Client: The target is the glutaredoxin domain-containing protein from Rhodosorus marinus: MAARNTEMIFKDCLRESVVIFCTSSCNSTREVRYELAVAREGIPGVRKSTVVHLDRIRGGRALRKYLVETTNVKSGPIVFIDGKLVGSADEVKRLYRAGELRGMIAEAVRKSRLRRGHSSSVQYDSQLPIVSQDA
The starting binder is: MRLKRLKEELAAAEGISSDEAKRSAFYLYLMDAAEDGDADAAEELADFELDYSPREQRRQRRLYRRNRPRVRAIRQQ

Folding the sequences together gives this model.
Amino acid sequence: MAARNTEMIFKDCLRESVVIFCTSSCNSTREVRYELAVAREGIPGVRKSTVVHLDRIRGGRALRKYLVETTNVKSGPIVFIDGKLVGSADEVKRLYRAGELRGMIAEAVRKSRLRRGHSSSVQYDSQLPIVSQDA
Amino acid sequence: MRLKRLKEELAAAEGISSDEAKRSAFYLYLMDAAEDGDADAAEELADFELDYSPREQRRQRRLYRRNRPRVRAIRQQ
Repeated sequence: MAARNTEMIFKDCLRESVVIFCTSSCNSTREVRYELAVAREGIPGVRKSTVVHLDRIRGGRALRKYLVETTNVKSGPIVFIDGKLVGSADEVKRLYRAGELRGMIAEAVRKSRLRRGHSSSVQYDSQLPIVSQDA
Repeated sequence: MRLKRLKEELAAAEGISSDEAKRSAFYLYLMDAAEDGDADAAEELADFELDYSPREQRRQRRLYRRNRPRVRAIRQQ
């Protein structure tokens, strides 16, 4: 039951074009956010990266364990673009320096726009575990 | 890229490493956009500040005040 709930939370997070799972006060996350911000600058319709602070959300310990087991990223931020694992800070930096990061973000945005055009979606910051709101 | 230019100018003006300038540039950019009334920037700023201790936040605010004309000029390009 807990593992299934965790997987559902994970999949919900990945509906966003760019997702960063991290713990607070992480220097590597700061650098990743900068690099993603530079790469996305000027892309029409782009949204900011979704940041999930695993140390601040309900069920965050279970989600962290699930992520480590699933991705084998044991420390630092875990970054997904278009629902696909990119890696941690070193991999994001490599893609950034290679000029590939912007294209990945732009494609994720295009796919997200198509999905939003067919249904309404709510962007959650995973810091809403105690608020129950019926749509 | 405005963020790249801001990073470069901050590193030169403050004598800090390129890596520190990268992180400070984004923080200061968000601070200035939020003061300008950008609600999305204000939300991102509050979230980004979770990556900093209160002492570091105060240091970054001092850094922002010292460089505000630079940050504003870059954002307006």
Nothing here has been tested in a lab: the structures and the effects on binding are all model predictions. The first round swaps K4L and E49L. Binder K4, in helix 1, rests against target V38; binder E49, in helix 3, has no lasting contact with the target. Does the K4L and E49L variant outperform the starting design at binding?

Consultant: Yes, it is predicted to outperform it, so both swaps carry forward. L4 lightly touches target Y34, V38 and Y96, L49 still contacts nothing, and binder A25 now meets Y34. Leucine probably suits this greasy patch better than a charged lysine, though the round can't separate the two swaps.

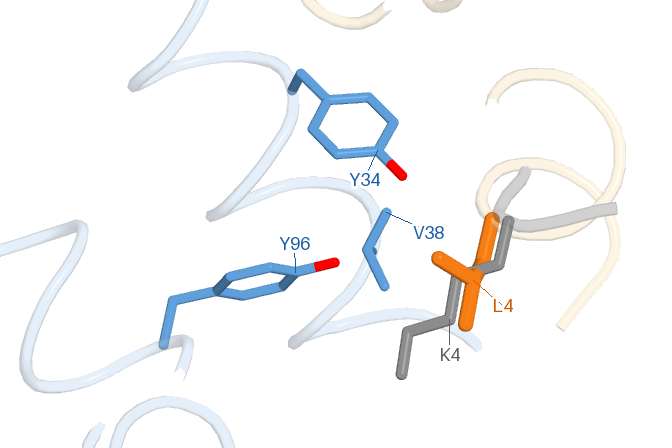
K4L in close-up, with the old side chain gray, the new one orange and target residues Y34, V38 and Y96 blue. Each close-up shows one of several predicted models, with close polar atoms joined by dashes; the text follows the consensus of the predictions, so the two can differ.

Client: Next, R23L with E44P. In helix 2, R23 forms a salt bridge with target E31 and also touches N27. In helix 3, E44 forms one with target R40 and lies along K48. Give me a call on the pair: keep, cut, or indifferent?

Consultant: Cut; predicted binding worsens by a large margin. L23 keeps only N27, and P44 shifts to target D134 and A135. Both salt bridges are gone, which is the likely reason, and proline is also a poor fit inside a helix. The best design so far stays as it was.

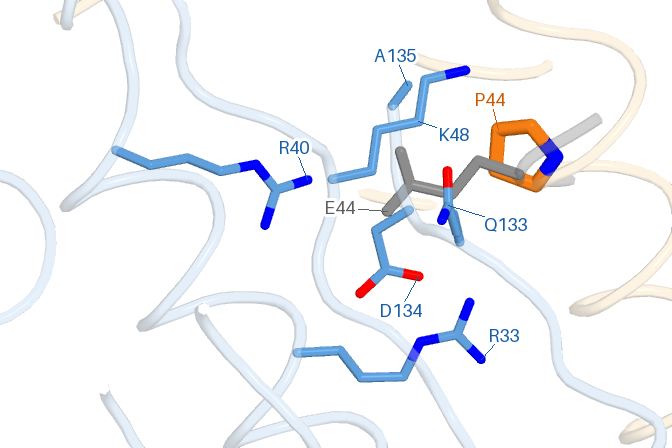
E44P in close-up, with target residues R33, R40, K48, Q133, D134 and A135.

Client: The next round pairs E44M with D47S. E44 has the same R40 and K48 contacts, and D47, also in helix 3, forms a salt bridge with target R33. What's the verdict on E44M and D47S?

Consultant: Unfavourable, with far weaker predicted binding. The model can't settle on a placement for this variant, so there are no new contacts to read. Both swaps remove a negative charge that faced basic target residues, which probably hurts. Neither is kept.

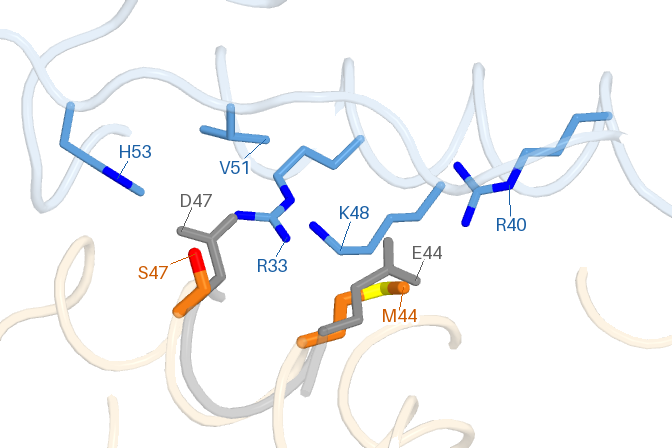
E44M and D47S, laid onto the earlier design's pose, with target residues R33, R40, K48, V51 and H53.

Client: Now L3Q and L50W. L3, in helix 1, sits against target Y34, A37 and V38. L50, in helix 3, touches H53 and R56, while its backbone hydrogen-bonds to S24 and S25. Does this pair weaken or strengthen binding to the target?

Consultant: Weakens, and the predicted drop is large. Q3 holds on to V38 alone. W50 still touches H53 and R56 but loses the backbone bond to S24. A polar glutamine is probably a poor match for the greasy patch under position 3, though W50 may share the blame. The best design so far is unchanged.

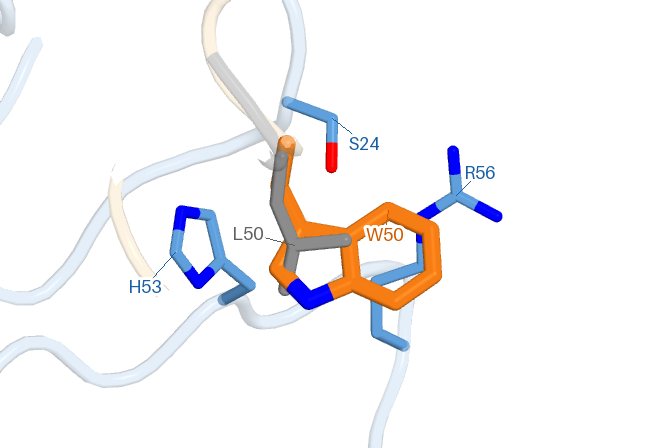
L50W in close-up, with target residues S24, H53 and R56.

Client: Then D19E with L50Q. D19, in helix 2, forms salt bridges with target K93 and R97; L50 is as just described. Does the swap pair reduce binding to the target?

Consultant: No, predicted binding holds about level, so the best design so far stays in place. E19 keeps R97 but loses K93 and comes near target E31, an unfavourable like charge. Q50 hydrogen-bonds to H53, and its backbone bonds to S24 and R56. Losses and gains may simply offset each other.

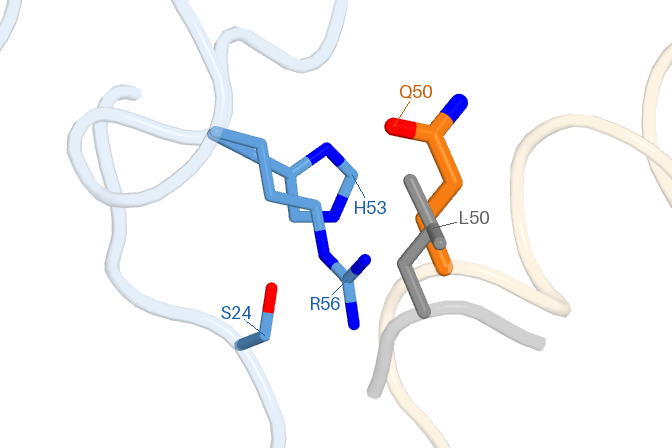
L50Q in close-up, with target residues S24, H53 and R56.

Client: Next, K22P and D51E. K22, in helix 2, lies against target Y34 and forms a salt bridge with E35, with R97 nearby. D51, at the end of helix 3, forms a salt bridge with target R33, hydrogen-bonds to H53, and bonds to R30 through its backbone. Does the K22P and D51E variant outperform the best design so far?

Consultant: No, it is predicted to underperform. P22 still touches Y34 but has no charge to offer E35, which is the likelier cause. E51 keeps D51's partners and adds a salt bridge with R30, so its contacts don't show a loss. Neither swap carries forward.

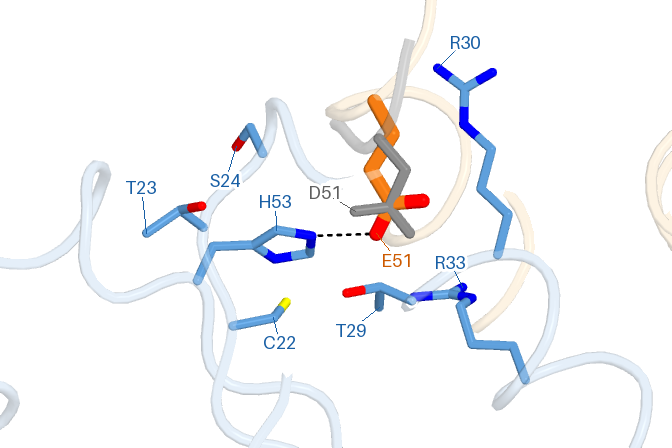
D51E in close-up, with target residues C22, T23, S24, T29, R30, R33 and H53.

Client: L3D and L50F come next, at two positions already described: L3 against Y34, A37 and V38, and L50 beside H53 and R56. Give me a call: keep, cut, or indifferent?

Consultant: Cut; binding is predicted to be far worse. The model finds no placement it trusts, so the new contacts are unknown. An acid at position 3 would face a greasy patch with target E41 close by, a likely problem. What F50 contributes can't be told apart.

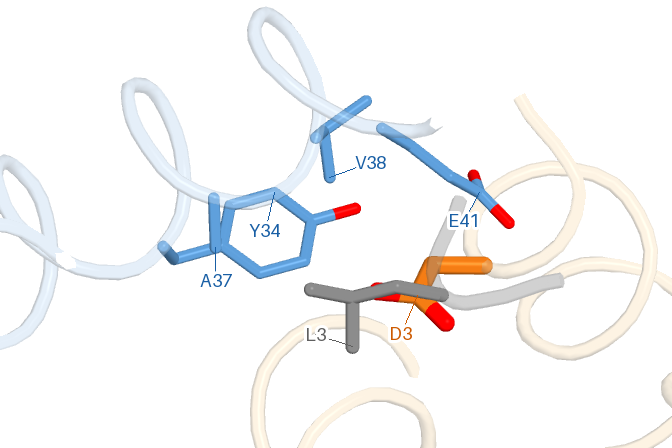
L3D in close-up, with target residues Y34, A37, V38 and E41.

Client: Now D47L and L50S, which replace the R33 salt bridge at 47 and the H53 and R56 contacts at 50. What's the verdict?

Consultant: Unfavourable: binding is predicted to be weaker. L47 reaches nothing on the target, and S50 only grazes R56, without the backbone bonds to S24 and S25. Binder F26 also comes off Y34, and F48 off R30. Losing the acid opposite R33 is a plausible cause, but the swaps came together. The best design so far stands.

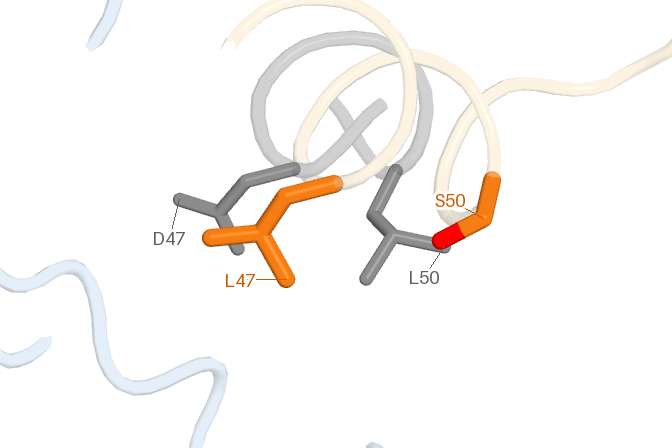
D47L and L50S in close-up, with the old binder laid onto the new pose and no target residue near enough to draw.

Client: The next pair is K22Y and D51A. K22 has its Y34 and E35 contacts, and D51 its links to R30, R33 and H53. Does this weaken or strengthen binding to the target?

Consultant: Weakens, by a large predicted margin. Again the model gives no dependable placement. Each swap removes a charge that had an opposite partner on the target, K22 with E35 and D51 with R33, and that probably matters. Both are dropped.

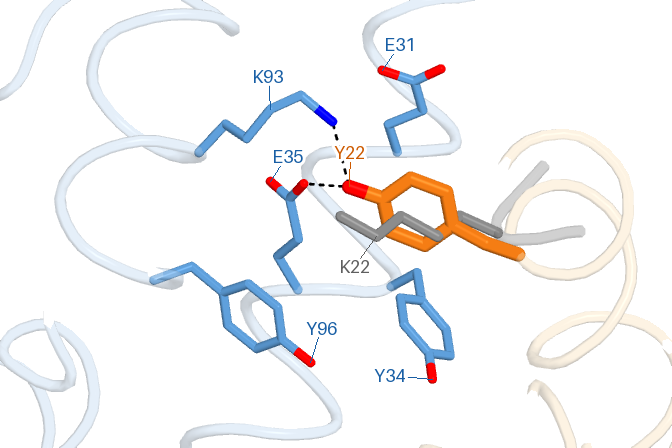
K22Y in close-up, with target residues E31, Y34, E35, K93 and Y96.

Client: What about L3M with F26L? L3 covers Y34, A37 and V38, and F26, in helix 2, sits against target R33, Y34 and A37. Does the pair reduce binding to the target?

Consultant: Yes, it is predicted to reduce it greatly. M3 loses A37, and L26 loses Y34. Both new residues are still greasy, so the size of the drop is surprising; losing the aromatic ring at 26 may be part of it. The best design so far is unchanged.

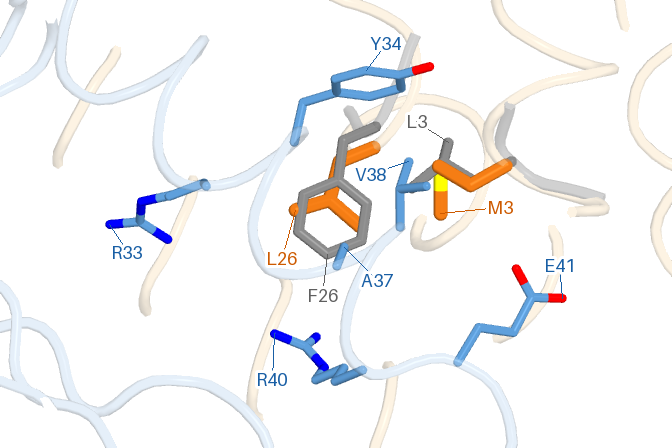
L3M and F26L in close-up, with target residues R33, Y34, A37, V38, R40 and E41.

Client: Next, E43L and L50R. E43, in helix 3, touches target K48, and L50 has its H53, R56 and backbone contacts. Does the E43L and L50R variant outperform the best design so far?

Consultant: No, the prediction has it underperforming badly. L43 only brushes K48. R50 lies against target R56, and the backbone bonds to S24 and S25 disappear. Two positive charges side by side likely repel. Neither swap is kept.

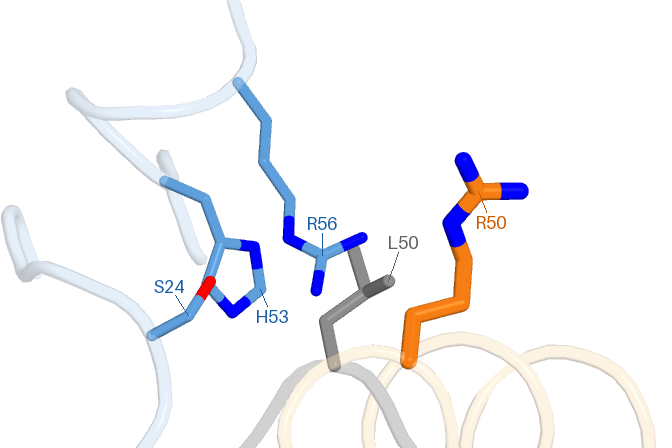
L50R in close-up, with target residues S24, H53 and R56.

Client: Then K7A and K22F. K7, in helix 1, lies against target Y34, as does K22, which also pairs with E35. Give me a call: keep, cut, or indifferent?

Consultant: Cut; predicted binding is far worse, and the model reaches no reliable placement. F22 could still meet an aromatic like Y34, but it can't answer E35's charge, and A7 is much shorter than lysine. Either loss could be responsible. The best design so far remains.

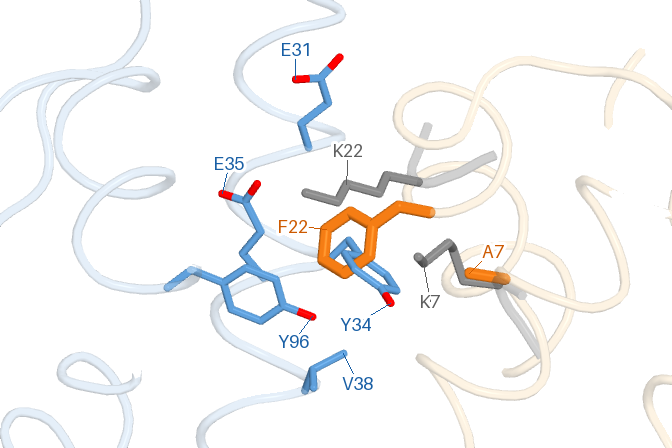
K7A and K22F, laid onto the earlier design's pose, with target residues E31, Y34, E35, V38 and Y96.

Client: Now L45Y and L50A. L45, in helix 3, has no lasting target contact; L50 still has H53, R56 and its backbone bonds to S24 and S25. What's the verdict on this pair?

Consultant: Favourable: binding is predicted to improve, and both swaps carry forward. Y45 still touches nothing. A50 gives up H53 but keeps R56, and its backbone bonds to S24 and R56, while D51's backbone now pairs with S25. Keeping the S24 bond may matter more here than a large side chain, though L45Y could contribute too.

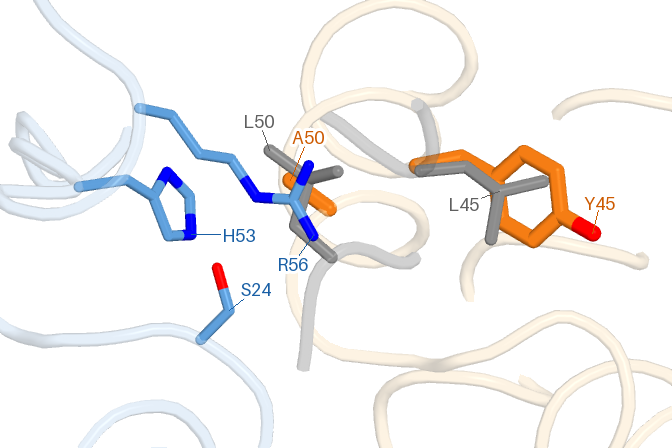
L45Y and L50A in close-up, with target residues S24, H53 and R56.

Client: On that new best, K22R and Y29W. K22 touches Y34 and bridges to E35; Y29, also in helix 2, has no lasting target contact. Does the pair weaken or strengthen binding to the target?

Consultant: Weakens, by prediction. R22 keeps both Y34 and E35 but now comes near target R97, and binder F26 loses Y34. Crowding two positive charges may cost something, but W29 touches nothing and its effect is unclear. Both are dropped.

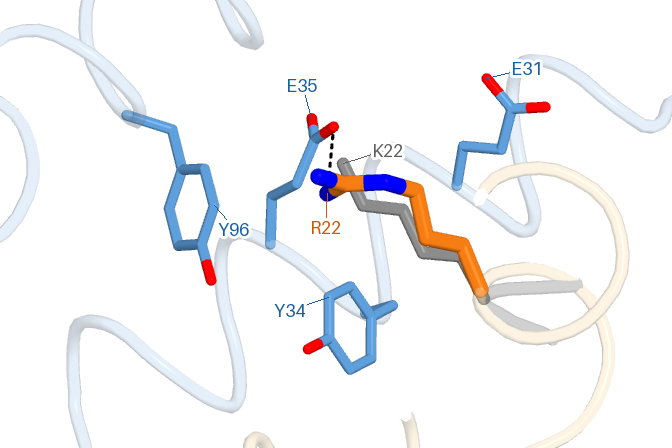
K22R in close-up, with target residues E31, Y34, E35 and Y96.

Client: Next, F48V and Q60A. F48, in helix 3, sits against target R33; Q60, in helix 4, has no lasting target contact. Does this reduce binding to the target?

Consultant: Yes, predicted binding falls. V48 still touches R33, but A25 loses Y34 and D51 loses its backbone pairing with S25. Valine is smaller than phenylalanine and has no ring to lay against an arginine, a likely reason. The best design so far stays.

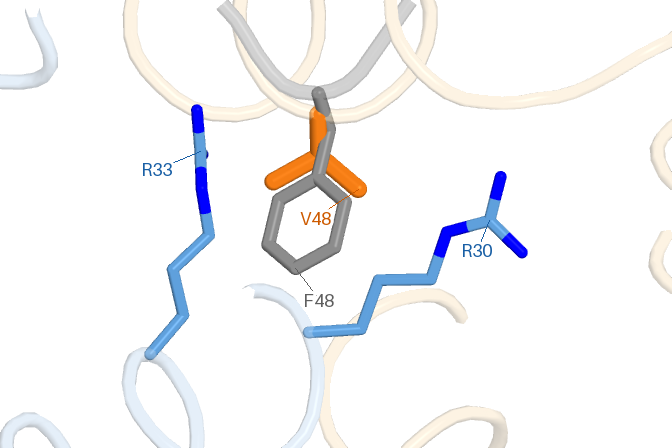
F48V in close-up, with target residues R30 and R33.

Client: The next round combines K22R with F48V, at the Y34 and E35 site and the R33 site. Does the K22R and F48V variant outperform the best design so far?

Consultant: No, it is predicted to underperform by a wide margin. R22 keeps its partners but sits near target K93, and V48 keeps R33. Around them, R23 loses N27 and E31, and A25 loses Y34. The contacts at the swapped positions barely change, so the damage seems to lie in how helix 2 settles.

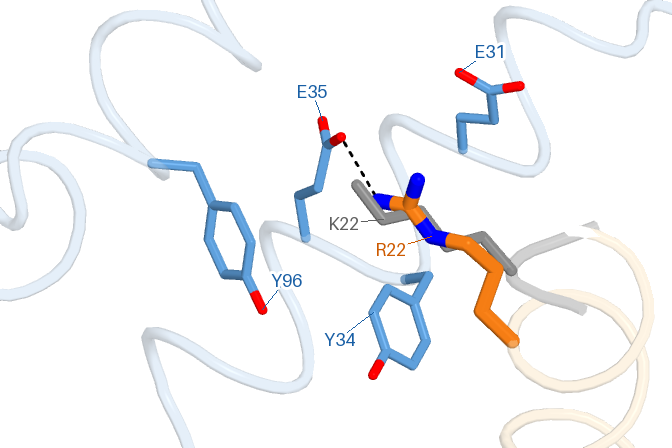
K22R in close-up, with target residues E31, Y34, E35 and Y96.

Client: Now K7G and A50G. K7 lies against Y34; A50 touches R56, with backbone bonds to S24 and R56. Give me a call: keep, cut, or indifferent?

Consultant: Cut; binding is predicted to be far worse. G7 touches nothing, and G50 keeps the backbone bond to R56 but loses S24. Glycine has no side chain to offer and tends to loosen a helix, so either swap could do harm.

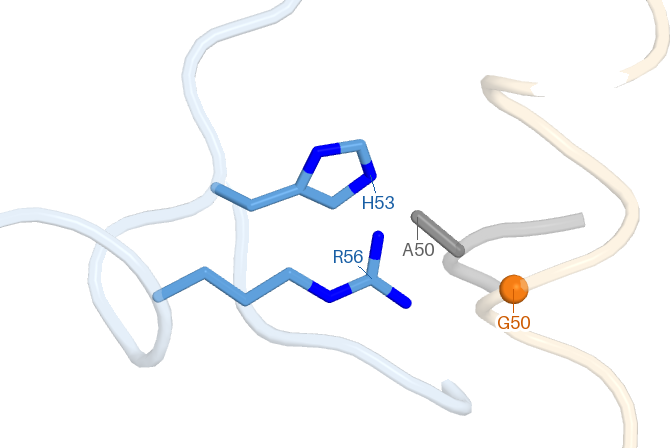
A50G in close-up, with target residues H53 and R56.

Client: Which design comes out best overall?

Consultant: The one carrying K4L, E49L, L45Y and L50A, predicted to bind far better than the start: MRLLRLKEELAAAEGISSDEAKRSAFYLYLMDAAEDGDADAAEEYADFLADYSPREQRRQRRLYRRNRPRVRAIRQQ

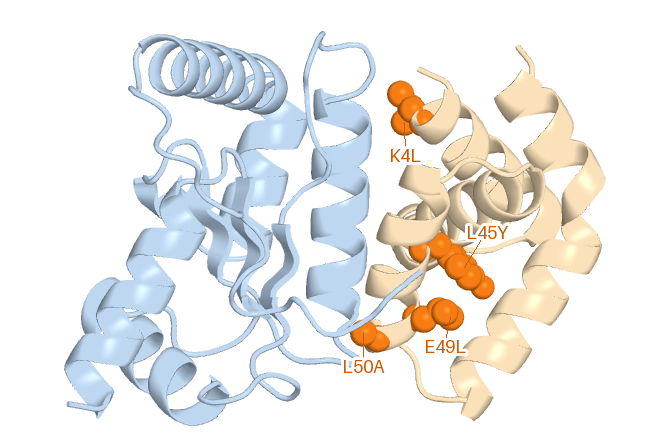
The whole final complex, target pale blue and binder pale orange, with the side chains that differ from the start as orange spheres.

Client: So what does this target want from a binder?

Consultant: The predictions favor a greasy face with charges around it. Binder L3 and F26 cover target Y34 and A37; keep 3 greasy and 26 aromatic, since every swap tried there was in a losing pair. F48 against R33 also looks best left aromatic. Lysine at 22 is favored for touching Y34 while pairing with E35: proline, tyrosine, phenylalanine and arginine all came in losing pairs. Lysine at 7 also rests on Y34, and its two small replacements lost.

Acids suit helix 3, which faces basic residues: E44 for R40 and K48, D47 for K48, and D51 for R33. R23 answers E31 in the same way. At 50, alanine is favored and glutamine held level; both kept the backbone bond to S24, which tryptophan, serine, arginine and glycine lost. Avoid bulk or positive charge there, and proline or glycine within the helices. Because swaps always came in pairs, each of these lessons is a lean, not a proof.